The target is a CarboxypepD_reg-like domain-containing protein from Mesonia.

Target sequence: MSKLLLIATFISLLAADCEPKIENNKRVIVRGNIITENEQPVQNIEVTTSVEEYILGKTLTDTDGVIDMVSAESYDDNYIININNGHQLGYTSVKIIRDENQTFESNIYNLGTVYLHPISNFTLTTTKKSSQDAILKVSINFLNITCLYNYKYGLLEDPSRCYEEQRITAKTSELHSNLDLSLQVIKDAPLTITYQIDENPEVTVEVIPNQLNFDYEISY

Starting minibinder: MRIRDALDGSFTIDGVDVSISTDPDGNAEIELTSEEGELTIELPKELADEELIESAARSFFRD

Structure prediction before any mutation:
Amino acid sequence: MSKLLLIATFISLLAADCEPKIENNKRVIVRGNIITENEQPVQNIEVTTSVEEYILGKTLTDTDGVIDMVSAESYDDNYIININNGHQLGYTSVKIIRDENQTFESNIYNLGTVYLHPISNFTLTTTKKSSQDAILKVSINFLNITCLYNYKYGLLEDPSRCYEEQRITAKTSELHSNLDLSLQVIKDAPLTITYQIDENPEVTVEVIPNQLNFDYEISY
Amino acid sequence: MRIRDALDGSFTIDGVDVSISTDPDGNAEIELTSEEGELTIELPKELADEELIESAARSFFRD
């Protein structure tokens, strides 16, 4: 964690009424399985339940990709089931948000089959060719590596926000002429790079990051 | 803690100006600006967090 973000994070923790409600006397079970789009089970994926920063349950998927976890319950509206938080092992992440309007409770959260996708580490670099005060503007449109679901009425609903498109735009200056952008993207999912040198026409390129580490270079 | 909920607005981290805004459709725009350059990230606000901002700042504005 950078020194800059640590300071901002500490300031945000001063809210007075932020304690979660954890039901220590009630246990719930989280069940499901994790596979790839090629129907291969994914072992050793971390699954947690949490309320804000507090972990209420934790497990790893077994050799068959199975989730079978015991967790404390909470009636706090911030209850989340986290699958592969932090994108470990080179896979995407899933977050499952419990709908607070749920009025009937089972002691089991049935997730069914959850898909994870491989990640590519995508790096865009730029090289300034020569001399002048040219300004490069680069935009990258790519899919986010997290999928959000809602859990409602004993069922995992269709995802609410899943691998949604996001955009990063960067611009060079005389003091910062060589960009080096590192992104985590979904492997084999097309992304779009749009770049413009000064007021010249924009150039748009579609790239398929088909390697675990994928590099793209722009000269200007 | 989720930065998008607590930090809509502006602040400065070590010479990098950070501006976070959320539109009515629920998309966040995060602008990082310094004398050396500009970086903008646009995504659904539920997916924005402090790790994203930290990663962007380290990746683009490192010393």
């Amino acid at each position: 964690m950078s020194k800059l973000l640590l300071i901002a994070t500490f300031i945000s923790l001063l809210a007075a009424d932020c304690e979660p409600k954890i039901e220590n006397n009630k246990r719930v079970i989280v069940r499901g399985n994790i596979i790839t789009e090629n129907e291969q089970p994914v072992q050793n994926i971390e699954v947690t339940t949490s309320v804000e920063e507090y972990i209420l349950g934790k497990t790893l998927t077994d050799t068959d990709g199975v989730i079978d976890m015991v967790s404390a319950e909470s009636y706090d509206d911030n209850y989340i089931i986290n699958i592969n938080n932090g994108h470990q092992l080179g896979y995407t992440s899933v977050k499952i948000i419990r709908d607070e309007n749920q009025t009937f409770e089972s002691n089991i959260y049935n997730l069914g089959t959850v898909y994870l996708h491989p990640i590519s580490n995508f790096t865009l670099t730029t090289t300034k060719k020569s001399s002048q005060d040219a300004i490069l503007k680069v935009s990258i449109n790519f899919l986010n590596i997290t999928c959000l679901y809602n859990y409602k009425y004993g069922l995992l609903e269709d995802p609410s926000r899943c691998y949604e498109e996001q955009r990063i735009t960067a611009k060079t200056s005389e003091l910062h002429s060589n960009l080096d952008l590192s992104l985590q993207v979904i492997k084999d999912a097309p992304l779009t790079i749009t770049y413009q040198i000064d007021e010249n026409p924009e150039v748009t390129v579609e790239v398929i990051p088909n390697q675990l580490n994928f590099d793209y270079e722009i000269s200007y | 803690m989720r930065i998008r909920d607590a930090l809509d607005g502006s602040f400065t981290i070590d010479g990098v100006d950070v501006s976070i805004s959320t539109d009515p459709d629920g998309n966040a725009e995060i602008e990082l600006t310094s004398e050396e350059g500009e970086l903008t990230i646009e995504l659904p606000k539920e997916l924005a967090d402090e790790e994203l901002i930290e990663s962007a700042a380290r990746s683009f504005f490192r010393d």

Every structure and outcome here reflects a computed view of the interface, and none is a laboratory measurement.

The first design makes the replacement P44→H in the binder's fourth strand, where proline rests against target R161 and E164. Under this replacement, predicted affinity goes up sharply. The binder shifts, and histidine keeps the contact with R161 while adding a hydrogen bond to it. Proline's side chain cannot form such a bond, so this may contribute, along with the new pose. The H44 variant becomes the working design.

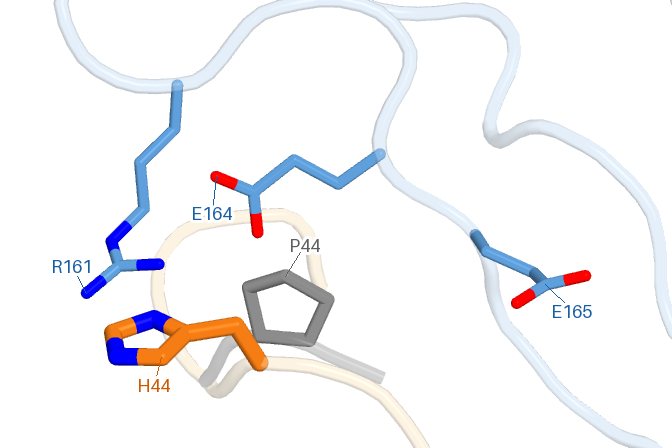
P44→H beside target R161, E164 and E165, with the old side chain gray, the new one orange and target residues blue. Only one of the repeated predictions is pictured each time, with dashes for its possible hydrogen bonds; the text counts only contacts that most of the models share.

The next design combines R4→D, E42→L, L43→N and D49→Q. Binder E42 holds target R167 through a backbone hydrogen bond and a salt bridge. R4 grazes target I80, L43 grazes N144 and Q166, and D49 hydrogen-bonds to H87. The combination is likely a large setback. In a shifted pose, N43 bonds to target Q166, positions 4 and 49 disengage, and L42 keeps the backbone bond without the salt bridge. The lost charge pair is a plausible cost, though it is not isolated.

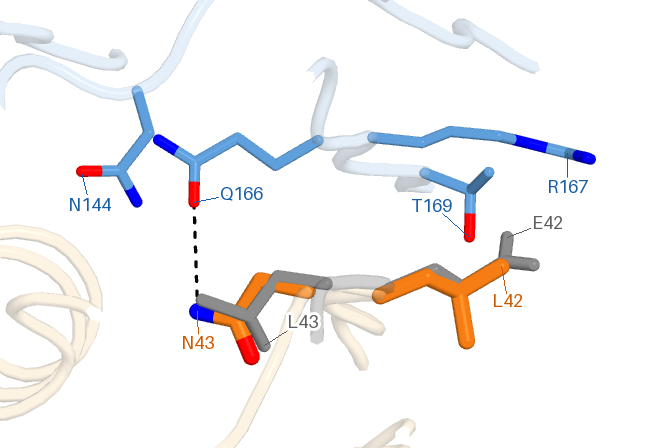
E42→L and L43→N with target N144, Q166, R167 and T169.

R2→Y replaces a loop arginine that forms a salt bridge with target E53. With tyrosine in place, modelled binding drops. Y2 finds no steady partner, the binder moves, and its E42 and E46 lose their salt bridges to target R167 and R161. The cost may lie in this wider rearrangement.

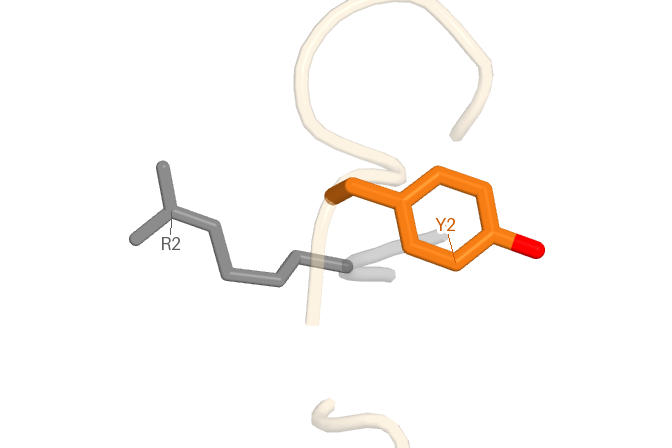
R2→Y, with the old binder laid onto the new pose and no target residue near enough to draw.

R2→P, E42→Q, H44→F and L52→E come together. The original residues meet target E53, R167, R161 and F142, respectively. The reading here is probably a large loss in affinity. The pose shifts, P2 disengages, and E52 lies against target Q184. Q42 and F44 still touch their arginines but give up a salt bridge and a side-chain hydrogen bond. Weaker polar pairing may matter, although no single replacement can be blamed.

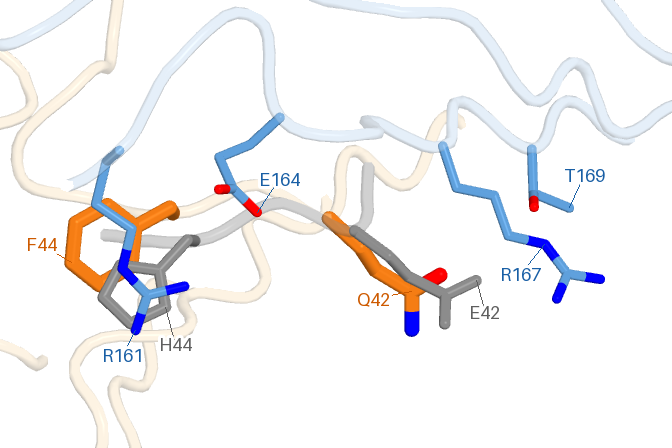
E42→Q and H44→F with target R161, E164, R167 and T169.

L47→P alters a loop leucine that nestles among target N144, T146, L148, R161 and E164, its backbone bonded to N144. After this replacement, the binder is expected to show much less affinity than the working design. Proline only skims the patch, and binder H44 loses its hold on target R161. Proline has neither leucine's reach nor a backbone NH, and its rigid ring probably reshapes the loop.

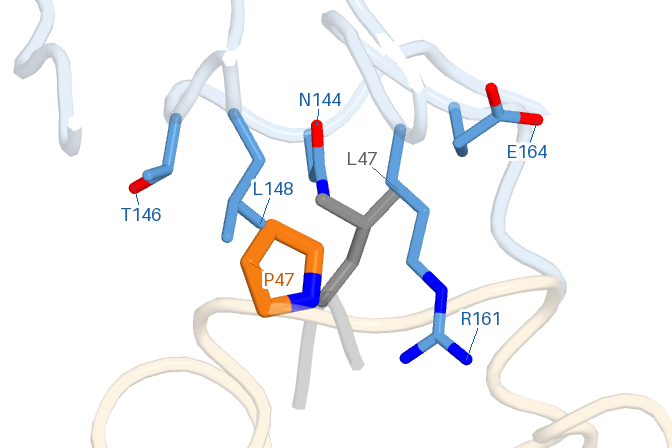
L47→P among target N144, T146, L148, R161 and E164.

E46→D shortens a loop side chain that forms a salt bridge with target R161. This variant is predicted to bind about as tightly as the working design, and it is not kept. Aspartate merely brushes target L148 and R161, which suggests that this salt bridge is dispensable.

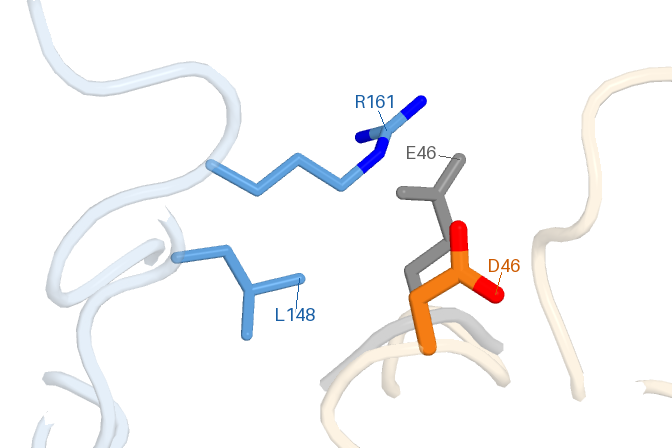
E46→D near target L148 and R161.

I3→L changes a loop residue with no steady target contact. Under this replacement, computed affinity holds steady, and I3 stays. Leucine finds no partner either, as fits a position outside the interface. The salt bridge from binder R2 to target E53 disappears without evident cost.

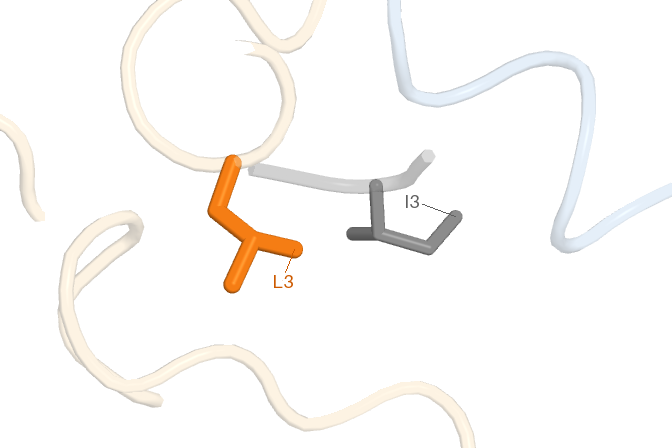
I3→L, with the old binder overlaid on the new pose and no target residue close enough to show.

Another design joins R2→E, E36→D, L47→V and D49→F. Binder R2 and D49 engage target E53 and H87, E36 makes backbone hydrogen bonds with target S173 and H176, and L47 covers the patch around target T146. The set is likely a severe setback. No reliable arrangement of the complex emerges, so contacts cannot explain the result.

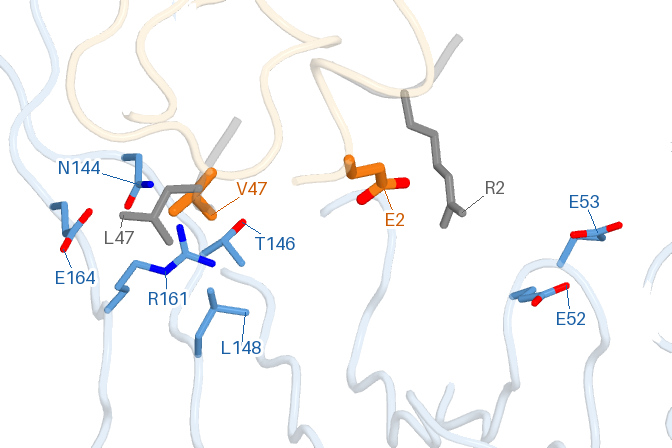
L47→V and R2→E with target residues including E53, N144, T146 and L148.

I41→L moves the branch point of a strand side chain lying against target I168. When leucine is tried, modelled binding is about level, and I41 is retained. Leucine reaches the same target residue, so this hydrophobic contact appears to accept either shape.

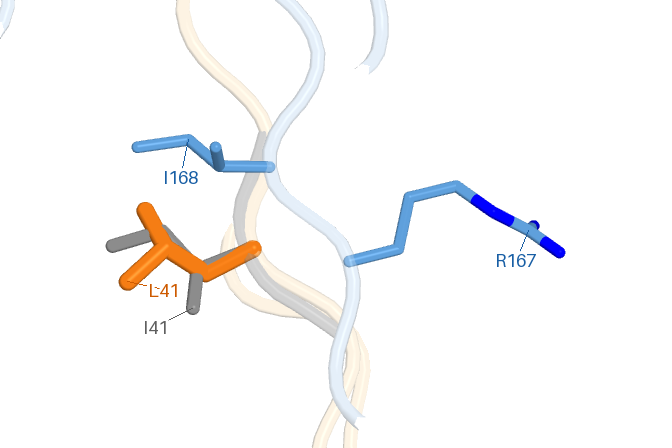
I41→L beside target R167 and I168.

The following design carries R4→K, E35→D, E36→R and H44→P. Beforehand, R4 grazes target I80, E35 touches L175, E36 bonds to S173 and H176, and H44 bonds to R161. There is probably no real difference in affinity, and the working design stands. D35 and R36 both make backbone bonds to target S173, and R36 also bonds to H176. P44 gives up the hydrogen bond to target R161, while binder N27 gains one. Since proline fares much worse in the starting sequence, the accompanying changes may compensate for its return.

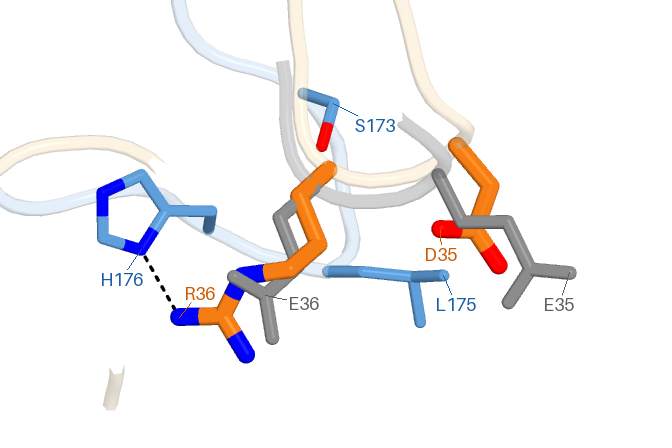
E36→R and E35→D with target S173, L175 and H176.

E36→S on its own trims the loop residue that bonds to target S173 and H176. After this replacement, predicted affinity is on a par with the working design, which is unchanged. Serine keeps the backbone bond to S173 and still touches H176, though without bonding to it. A negative charge seems unnecessary here.

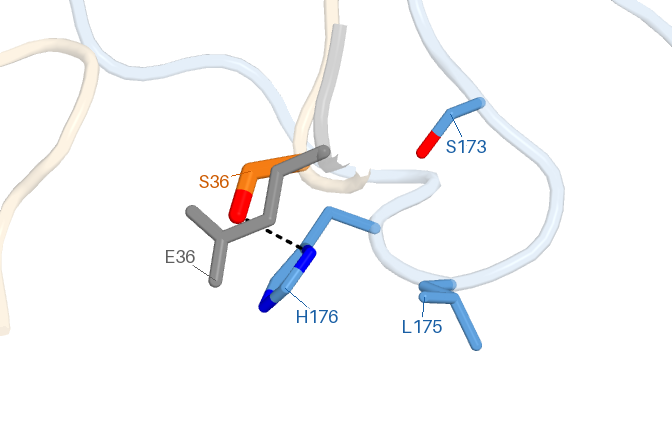
E36→S with target S173, L175 and H176.

E42→D, E46→K, S55→T and S59→A span strand, loop and helix. The glutamates pair with target R167 and R161. In the helix, S55 grazes target S182, while S59 bonds to the backbone of D180 and S182. This variant is predicted to bind far less tightly than the working design. It cannot be placed on the target with confidence, leaving the cause open. A shorter acid at 42, a positive charge near target R161 and the missing hydroxyl at 59 are all candidates.

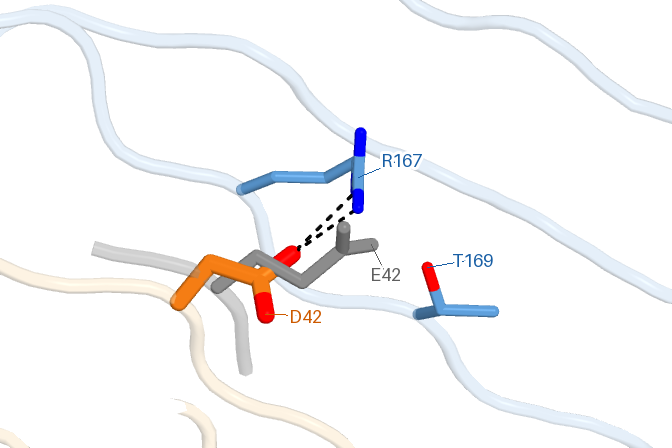
E42→D beside target R167 and T169.

Next come E36→R, T40→I, D49→S and S59→Q. Binder T40 pairs backbone to backbone with target T169. E36 bonds to target S173 and H176, D49 to H87, and S59 to D180 and S182. Under these replacements, predicted affinity goes up, and all four enter the working design. R36 keeps the S173 bond, I40 keeps the strand pairing, S49 disengages and Q59 only brushes S182. As the pose shifts, binder L43 settles against target Q166, while L47 loses its backbone bond to target N144. Isoleucine suits a strand and may support the pairing, but the contacts do not clearly explain the gain or single out a replacement.

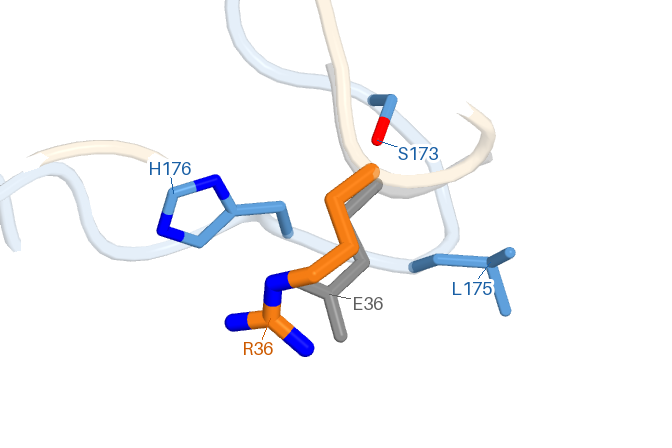
E36→R with target S173, L175 and H176.

On this new background, E46→Y replaces the glutamate paired with target R161. It is likely a setback. Tyrosine lies against target I97 and L148 instead, binder D25 and N27 bond to R161, and binder L39 loses contact with target I168. Aspartate also forfeits the salt bridge, with no clear penalty, so the ring's bulk and the disturbed strand packing are the likelier causes.

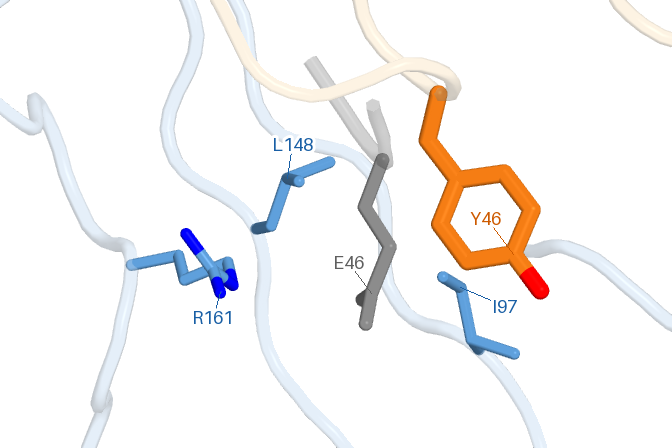
E46→Y with target I97, L148 and R161.

A further design combines R4→Q, D25→Q, G37→L and R58→H. Neither arginine has a steady target partner, while D25 and G37 lightly touch target R161 and S173, respectively. With this set in place, modelled binding drops steeply. Q25 makes a backbone bond to R161 and L37 leans on target H176, but binder F60 loses contact with target A170 and L179. A bulky residue in place of glycine may displace the phenylalanine, although the other replacements could share responsibility.

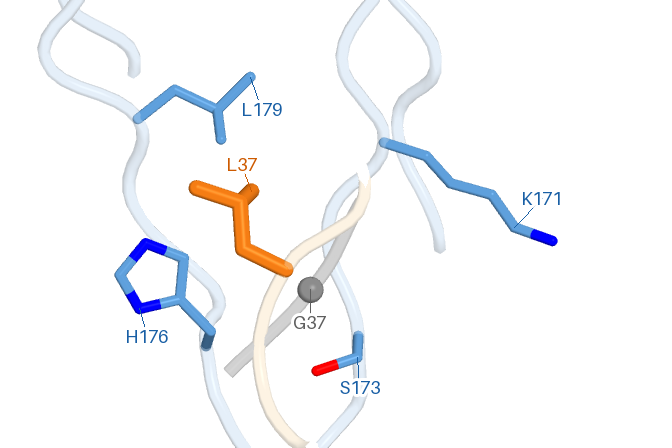
G37→L with target K171, S173, H176 and L179.

The best design overall carries E36→R, T40→I, P44→H, D49→S and S59→Q. It is predicted to bind far better than the starting minibinder, with a confidently modelled interface.

Final sequence: MRIRDALDGSFTIDGVDVSISTDPDGNAEIELTSERGELIIELHKELASEELIESAARQFFRD

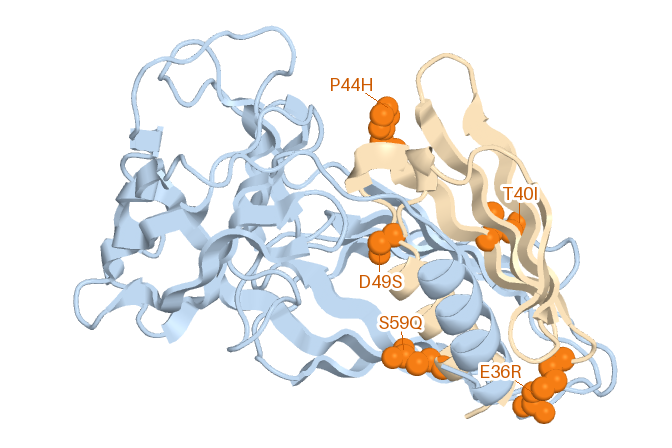
The final complex, with the target pale blue, the binder pale orange and side chains that differ from the start as orange spheres.

The predictions favor a binder strand whose backbone at positions 38, 40 and 42 pairs with target K171, T169 and R167. Along it, aliphatic side chains at 39 and 41 cover target I168, with isoleucine or leucine serving at 41, and glutamate at 42 complements R167. At one end, histidine at 44, the only gain traced to a single replacement, hydrogen-bonds to target R161, and leucine at 47 covers target N144, T146 and L148. At the other, the aromatic ring of binder F60 sits among target A170, H176, L179 and L181.

Binder position 36 tolerates varied side chains, and 46 accepts either acid. The predictions disfavor proline at 47 and tyrosine at 2 or 46. On the weaker evidence of combined replacements, they also argue against giving up glutamate at 42, placing lysine at 46 or adding bulk at 37.